Self-study on an antibody Fv and a KTSC domain: which swaps strengthen the predicted interface?

The target is a KTSC domain-containing protein from Actinomycetota; the sequence shown may be only one domain of it. The binder is an antibody Fv, with a heavy chain (HC) and a light chain (LC). Residues are numbered sequentially along each chain as shown, not by an antibody numbering scheme.

Target sequence: MARPQGQPQMLPVDSSSIERIGYVGYDRELYIEFRNGRLYVYEGVPAWVHVELLQAGSRGSYLNTEIKPNHAYRHVT

Starting binder: VH: EVQLVESGGGLVQPGGSLRLSCAASGFTDDEYEDHWVRQAPGKGLEWVAYIEDYGKIISYADSVKGRFTISADTSKNTAYLQMNSLRAEDTAVYYCARYVFDIEVPHIKIYWGQGTLVTVSS VL: DIQMTQSPSSLSASVGDRVTITCRASQSVISLHAWYQQKPGKAPKLLIYSASRLGSGVPSRFSGSRSGTDFTLTISSLQPEDFATYYCQQNNDDSSTFGQGTKVEIK

Here is the predicted structure of the unmutated complex.
Amino acid sequence: MARPQGQPQMLPVDSSSIERIGYVGYDRELYIEFRNGRLYVYEGVPAWVHVELLQAGSRGSYLNTEIKPNHAYRHVT
Amino acid sequence: EVQLVESGGGLVQPGGSLRLSCAASGFTDDEYEDHWVRQAPGKGLEWVAYIEDYGKIISYADSVKGRFTISADTSKNTAYLQMNSLRAEDTAVYYCARYVFDIEVPHIKIYWGQGTLVTVSS
Amino acid sequence: DIQMTQSPSSLSASVGDRVTITCRASQSVISLHAWYQQKPGKAPKLLIYSASRLGSGVPSRFSGSRSGTDFTLTISSLQPEDFATYYCQQNNDDSSTFGQGTKVEIK
């Protein structure tokens, strides 16, 4: 199956620190756009982690406690 | 209505082979993982293997590595478990389970089939 | 592989009792954690996912919680239909592990 091209659809979320979230299931890449405009990609993120982030009471807290310590990431912009 | 139906179980001698199927119907286009889980008579649940919906990530329990192969045919919405070099301790009811990752109303749904019996005996 | 130590392996209780079952994971790793109910001759049924979230159609008397590597299923007021075997499960990318099960029997 061919690899999808480009960024995923970025969806706005209710968060004090996160502006938009996107996910590419094929590559297991989680895209986080912060309110300051910076875009980060977290690697190897399973689909269930993506759902847990979306349903978390504090998405910023979940990202910082459950995702950042366990996944490599890169700055895109 | 969603449904998972396992098939392919039966009686086989040690060293033999069987191929199990898990046919899925009624599912939406959400992302998912398909798992095989087995249960020996009178025993607890034992995870066997999973395959994610793109077929890129596959993992096996140590007890079956090298003998079992999980695969999928997305055009038929069916997952398979090819079981080779079967042993008496592989005797169990084999369930398939589908983990569905719904992002619109974020939650995880886990569906189970009815199970298919594999008996490995001389 | 991660080990899941579930306790107790069985318990006797009466209708209306509060029942608590625990699982301990051998390692603290990010994982999807679930609880299942299984009745004889039937497939497991999801009760709790993500440690504490109710599965679809699951009565609110069921609840789950996590403290570090300890995971707890609670039935706040046991009903006749709750006599069954319960399993915890821990899932990650590399493997999945079930606890050995807890049989809940009528006293």
């Amino acid at each position: 199956m061919a690899r999808p091209q480009g960024q995923p659809q970025m969806l706005p979320v209710d968060s004090s620190s996160i502006e938009r979230i996107g996910y590419v299931g094929y590559d297991r890449e989680l895209y986080i756009e912060f309110r300051n405009g910076r875009l980060y990609v977290y690697e190897g993120v399973p689909a269930w982690v993506h759902v847990e982030l979306l349903q978390a009471g504090s998405r910023g807290s979940y990202l910082n406690t459950e995702i950042k310590p366990n996944h490599a990431y890169r700055h895109v912009t | 209505e969603v449904q998972l139906v396992e098939s392919g179980g039966g009686l086989v001698q040690p060293g033999g082979s069987l191929r199990l199927s898990c046919a899925a119907s009624g599912f939406t286009d959400d992302e998912y993982e398909d798992h095989w889980v087995r249960q020996a008579p009178g025993k607890g649940l034992e995870w066997v293997a999973y395959i994610e919906d793109y077929g890129k990530i596959i993992s096996y329990a140590d007890s079956v590595k090298g003998r079992f192969t999980i695969s999928a045919d997305t055009s038929k919405n069916t997952a398979y478990l090819q079981m080779n070099s079967l042993r008496a301790e592989d005797t169990a009811v084999y369930y398939c389970a589908r983990y569905v990752f719904d992002i619109e109303v974020p939650h995880i749904k886990i569906y189970w089939g009815q199970g298919t019996l594999v008996t490995v005996s001389s | 592989d991660i080990q899941m130590t579930q306790s107790p392996s069985s318990l006797s209780a009466s209708v209306g009792d509060r029942v608590t079952i625990t699982c301990r994971a051998s390692q603290s790793v990010i994982s999807l954690h679930a609880w299942y109910q299984q009745k004889p001759g039937k497939a497991p049924k999801l009760l709790i996912y993500s440690a504490s979230r109710l599965g679809s159609g699951v009565p609110s008397r069921f609840s789950g919680s996590r403290s570090g590597t300890d995971f707890t299923l609670t039935i706040s007021s046991l009903q006749p239909e709750d006599f069954a075997t319960y399993y915890c499960q821990q899932n990650n990318d590399d493997s999945s592990t079930f606890g050995q099960g807890t049989k809940v029997e009528i006293k």

The site centers on a target helix that includes A47, W48, H50, V51, E52, L54 and Q55. Beside it lie M1, G25, Y26, D27, R28 and E66. In the starting model, HC F101, I103, P106 and I108 cover the helix with LC I30 and L32, while HC E33 and LC D93 form salt bridges with target R28. HC Y54 and K56 reach toward Y26. All structures and binding outcomes here are computed, not measured. Each step is compared with the baseline, the best design so far.

Problem: Step 1 is HC I103V. I103 sits in CDR-H3 and rests against target H50 and L54. Identify the impact of this swap on the predicted binding strength.

Solution: Predicted binding strength increases, so V103 joins the baseline. Valine keeps the contacts with H50 and L54. It is slightly smaller and just as greasy, so it may simply fit this spot with less crowding, though the contacts do not prove that.

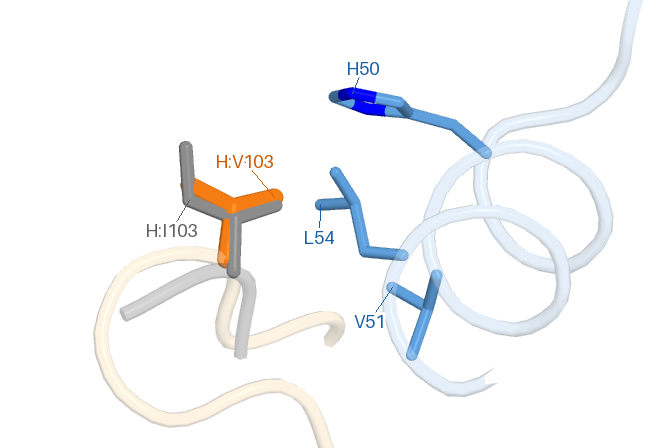
Close-up of HC I103V, with the old side chain in gray, the new one in orange and target residues H50, V51 and L54 in blue. Only one of the repeated predictions is pictured each time, with dashes for its possible hydrogen bonds; a bond that most other predictions lack is treated as absent in the text.

Problem: Step 2 is HC G55S. G55 lies in CDR-H2 and makes no steady contact with the target. Does a serine here improve complementarity at the interface?

Solution: No, binding is predicted to worsen greatly, and the baseline keeps G55. The model finds no reliable placement for the variant, so it offers no new contacts to read. Nothing G55 touched explains a loss this large.

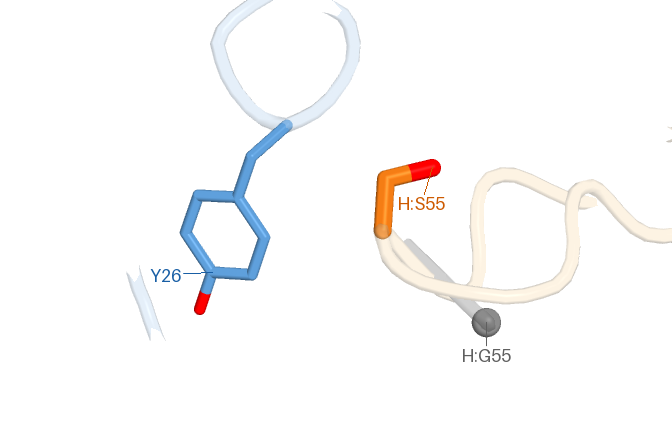
Close-up of HC G55S, laid onto the earlier design's pose, near target Y26.

Problem: Step 3 joins two CDR-L1 swaps, LC I30L and LC S31A. I30 lies against target W48, E66 and N70, while S31 only grazes W48. Is the pair harmful or helpful to the predicted complex?

Solution: Helpful, by prediction, and both swaps are carried forward. L30 keeps all three neighbors and A31 still grazes W48. With the contacts unchanged, they do not explain the gain, and the two swaps cannot be credited separately.

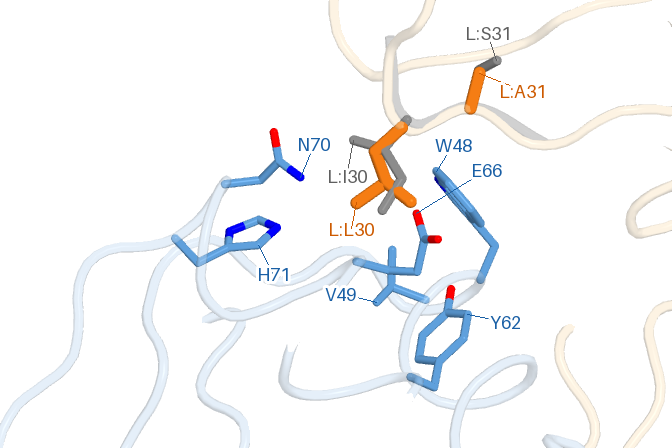
Close-up of LC I30L and LC S31A, with target residues W48, V49, Y62, E66, N70 and H71.

Problem: Step 4 combines HC E33L, LC S50T and LC N91T. E33, in CDR-H1, forms a salt bridge with target R28. S50, in CDR-L2, hydrogen-bonds to E52, and N91, in CDR-L3, has slight contact with W48. With all three swaps, would the binder hold the target more firmly?

Solution: No, far less firmly, according to the prediction, and the baseline is unchanged. No dependable pose emerges. Leucine cannot carry the negative charge that E33 offers R28, which may contribute, but three swaps came together and none can be blamed alone.

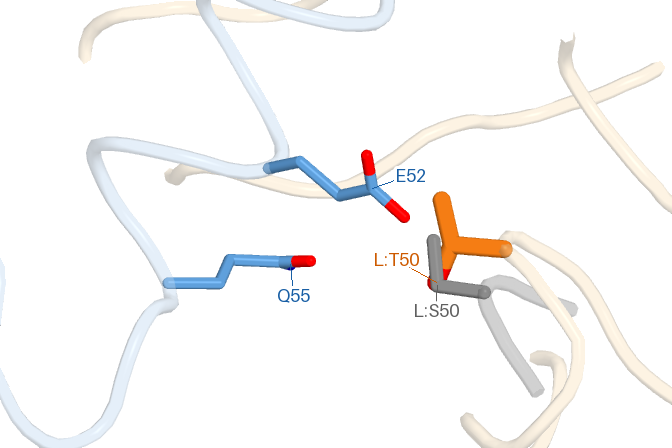
Close-up of LC S50T, with target residues E52 and Q55.

Problem: Step 5 is HC Y54I. Y54, in CDR-H2, lies against target M1, G25 and Y26. What happens to binding in this variant?

Solution: It is predicted to go down sharply, and Y54 stays. Isoleucine is greasy but has no aromatic ring. Because the variant has no trustworthy pose, the contacts cannot show whether the missing ring is the cause.

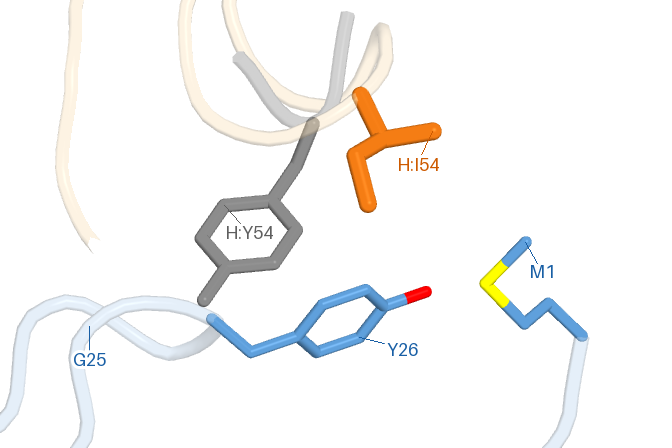
Close-up of HC Y54I, with target residues M1, G25 and Y26.

Problem: Step 6 pairs HC G55S with LC D93S. G55 still has no steady target contact, while D93, in CDR-L3, forms a salt bridge with target R28. Indicate whether the pair raises, lowers or preserves predicted binding.

Solution: It lowers it, and by a wide margin, so neither swap is kept. The variant cannot be placed with confidence. Serine is uncharged, so it cannot replace D93's salt bridge with R28. That is a plausible part of the loss, but the pair does not separate the two effects.

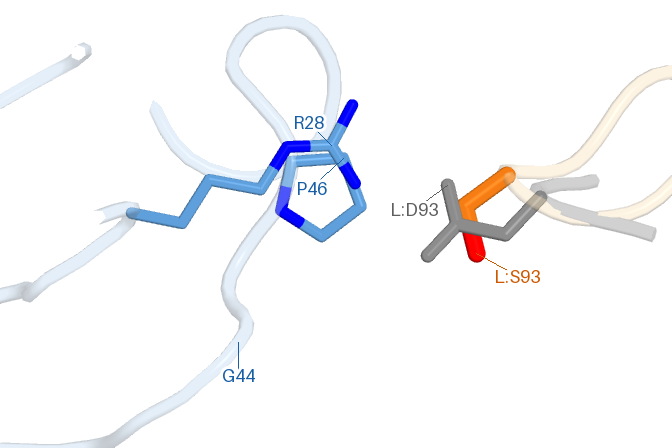
Close-up of LC D93S, laid onto the earlier design's pose, with target residues R28, G44 and P46.

Problem: Step 7 is HC H107S. H107, in CDR-H3, makes only light contact with target V51 and Q55. Identify the impact on predicted binding strength.

Solution: Predicted binding strength is essentially unaffected, and the baseline keeps H107. S107 brushes the same two residues just as lightly. The side chain probably contributes little here, so a smaller one costs little.

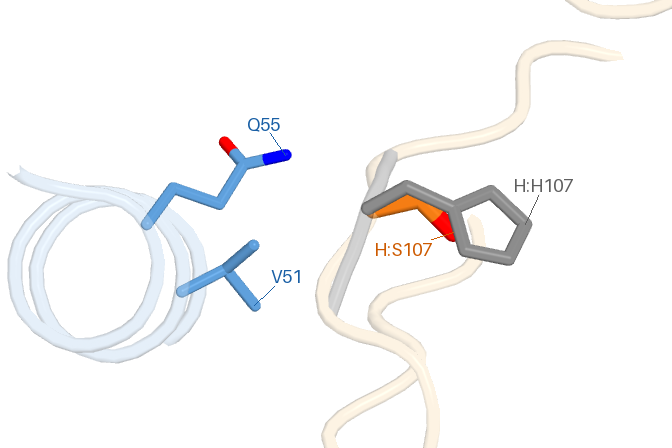
Close-up of HC H107S, with target residues V51 and Q55.

Problem: Step 8 is LC D93Q, on its own. D93 forms its salt bridge with target R28. Does glutamine improve complementarity there?

Solution: No, binding is predicted to worsen greatly, and D93 remains. Glutamine is polar but neutral, so the charge pairing with R28 is no longer possible. That is the likeliest reason, though no reliable pose exists to confirm it.

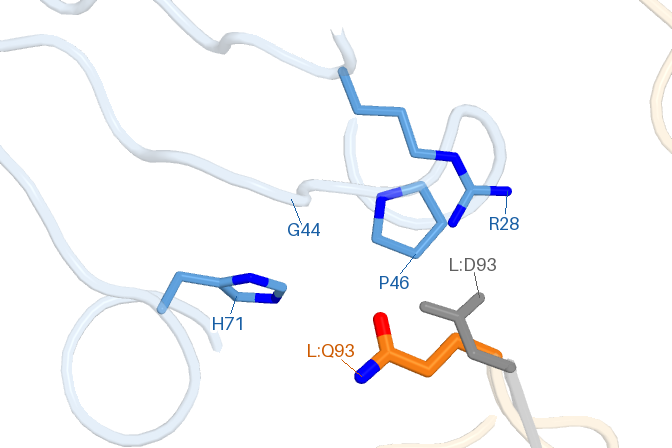
Close-up of LC D93Q, laid onto the earlier design's pose, with target residues R28, G44, P46 and H71.

Problem: Step 9 is LC A31Y. A31, in CDR-L1, has only slight contact with target W48. Is a tyrosine here harmful or helpful?

Solution: Harmful, and strongly so by prediction; A31 stays. The model no longer settles on a dependable arrangement. Tyrosine is far larger than alanine, and the likely trouble is that there is too little room for it beside W48.

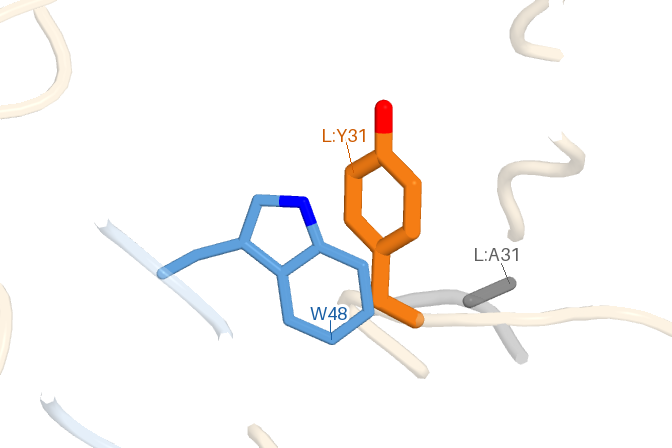
Close-up of LC A31Y, laid onto the earlier design's pose, near target W48.

Problem: Step 10 is LC L30Q. L30, in CDR-L1, sits against target W48, E66 and N70. With glutamine instead, would the binder hold on more firmly?

Solution: No, far less firmly, the prediction says, and L30 is retained. Again the pose is unreliable. Glutamine is polar, so it is probably a poor partner for the broad, greasy face of W48, which both isoleucine and leucine suit.

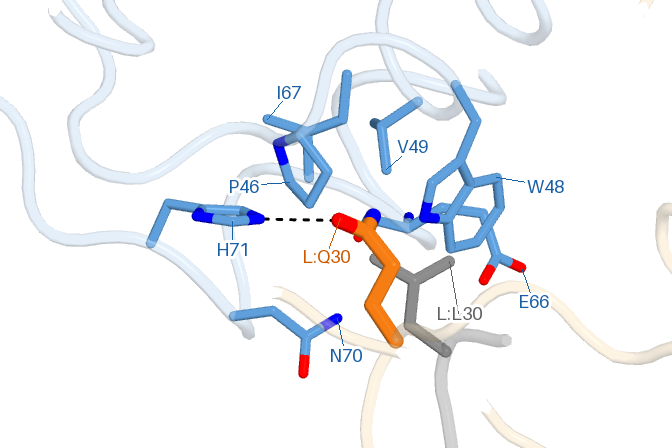
Close-up of LC L30Q, with target residues P46, W48, V49, E66, I67, N70 and H71.

Problem: Step 11 joins HC E31L, HC G55S and HC H107S. E31, in CDR-H1, lightly touches target G25 and A47. G55 has no steady contact, and H107 grazes V51 and Q55. What happens to binding in this variant?

Solution: It is predicted to go up, and all three swaps enter the baseline. L31 now lies against target Y23, a greasy side chain meeting an aromatic one, which may help. S55 lightly touches G25, Y26 and R28, and S107 behaves as H107 did. Elsewhere, HC E52 gains a salt bridge with R28, while HC K56 loses its contacts with Y26 and LC Y49 loses its contact with Q55. H107S was neutral alone, so the gain probably involves the other two, but their shares are unknown. S55 did badly in both earlier steps, and the contacts do not explain why it is tolerated here.

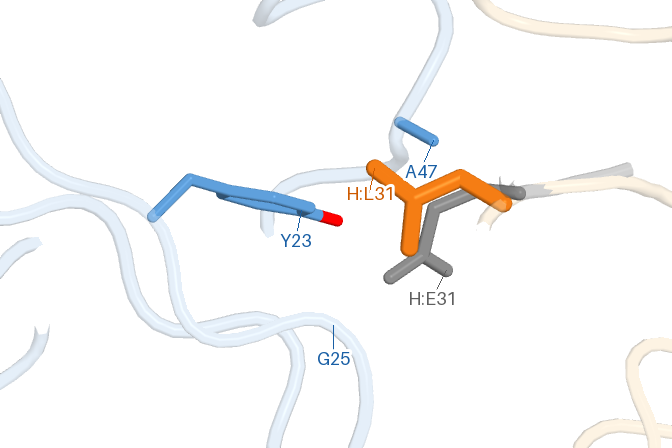
Close-up of HC E31L, with target residues Y23, G25 and A47.

Problem: Step 12 pairs HC Y54L with HC I57V, both in CDR-H2. In the current baseline Y54 lies against target G25, and I57 against R28. Indicate whether the pair raises, lowers or preserves predicted binding.

Solution: It roughly preserves it, and the baseline keeps Y54 and I57. L54 touches G25 and Y26, and V57 still meets R28. HC L31 and F101 and LC D93 also pick up contacts with A47, V51 and P46 respectively, without a clear benefit. The new side chains are still greasy, which may be why little changes.

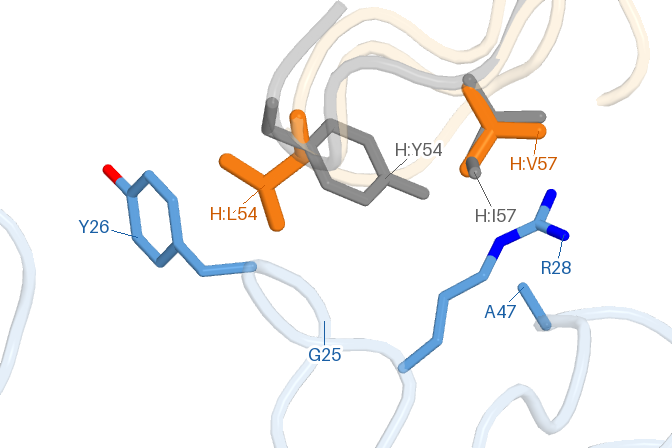
Close-up of HC Y54L and HC I57V, with target residues G25, Y26, R28 and A47.

Problem: Step 13 is LC R53K. R53, in CDR-L2, hydrogen-bonds to target Q55, at both its backbone and its side chain, and lies against it. Identify the impact on predicted binding strength.

Solution: Predicted binding strength is about the same, so R53 stays. K53 still rests against Q55 but makes neither hydrogen bond. Those bonds seem to add little here, perhaps because lysine keeps the positive charge and much of the length.

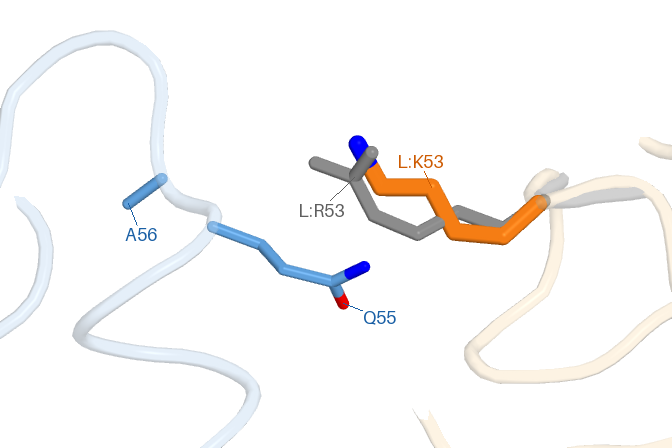
Close-up of LC R53K, with target residues Q55 and A56.

Problem: Step 14 is HC E52W. E52, in CDR-H2, forms a salt bridge with target R28. Does tryptophan improve complementarity at this spot?

Solution: Yes, binding is predicted to improve, and W52 joins the baseline. Its side chain hydrogen-bonds to the backbone of G25 and covers G25, R28 and A47. Nearby, HC Y54 reaches M1, S55 hydrogen-bonds to the backbone of Y26, and F101 meets V51. The broad aromatic surface probably outweighs the lost charge pair, since HC E33 and LC D93 still hold R28.

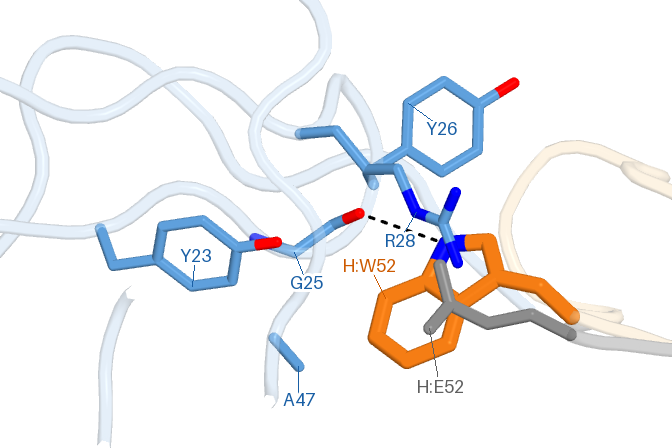
Close-up of HC E52W, with target residues Y23, G25, Y26, R28 and A47.

Problem: Step 15 is HC I108L. I108, in CDR-H3, lies against target W48 and V51. Is leucine harmful or helpful here?

Solution: Harmful, with a large predicted loss, and I108 is kept. L108 only skims V51 and no longer meets W48, and HC Y54 lets go of M1. Leucine is as greasy as isoleucine but shaped differently, so the likely problem is fit, not polarity.

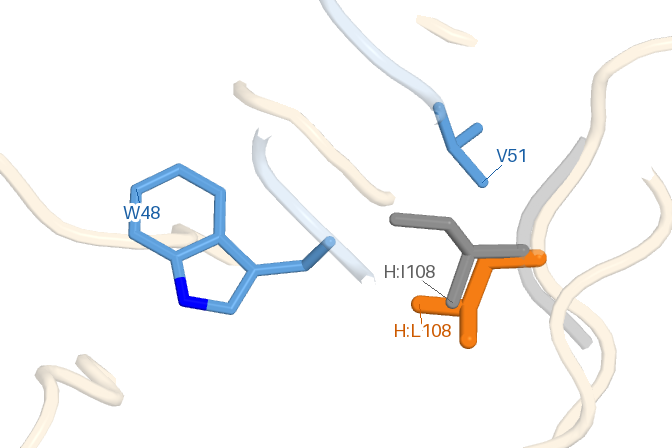
Close-up of HC I108L, with target residues W48 and V51.

The best design is therefore the baseline after step 14. It carries HC E31L, E52W, G55S, I103V and H107S, with LC I30L and S31A, and it is predicted to bind far better than the starting design.

Final binder: VH: EVQLVESGGGLVQPGGSLRLSCAASGFTDDLYEDHWVRQAPGKGLEWVAYIWDYSKIISYADSVKGRFTISADTSKNTAYLQMNSLRAEDTAVYYCARYVFDVEVPSIKIYWGQGTLVTVSS VL: DIQMTQSPSSLSASVGDRVTITCRASQSVLALHAWYQQKPGKAPKLLIYSASRLGSGVPSRFSGSRSGTDFTLTISSLQPEDFATYYCQQNNDDSSTFGQGTKVEIK

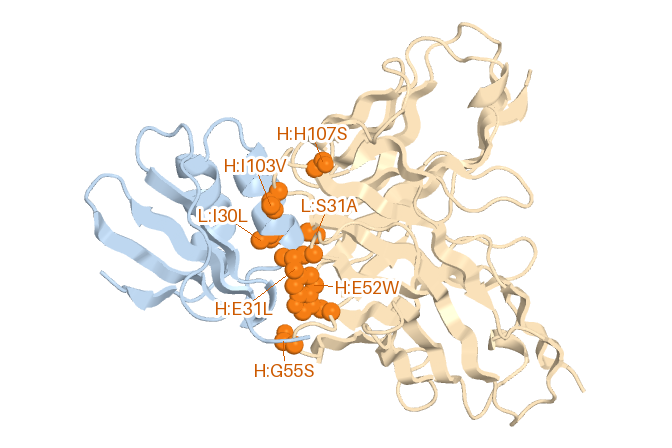
The whole final complex, with the target in pale blue, the binder in pale orange and the side chains that differ from the start shown as orange spheres.

What does this target want from a binder? The predictions favor a greasy, well-shaped surface over the helix around W48, V51 and L54. HC F101, V103 and I108 and LC L30 and L32 supply it. At LC 30, isoleucine and leucine both serve but polar glutamine does not; at HC 108, even leucine is a poor substitute for isoleucine. F101 and L32 were never varied, so their importance is inferred from contacts alone.

Target R28 favors acidic partners. LC D93 has the clearest support, because its neutral replacement fails alone. HC E33 probably matters too, but it was changed only alongside other residues. At HC 52, a broad aromatic side chain is predicted to do better than an acid, and at HC 31 leucine looks promising beside Y23, though it was tested only in combination.

LC 31 wants a small residue, so avoid bulk there. HC 107 and LC 53 tolerate the changes tried. HC 54 and 55 call for caution: isoleucine fails at 54 while leucine, paired with I57V, is neutral on a later baseline, and serine at 55 fails in two steps yet sits in the best design. Above all, the predictions advise against removing the charge at LC 93, putting a polar group against W48, or assuming that similar greasy residues are interchangeable.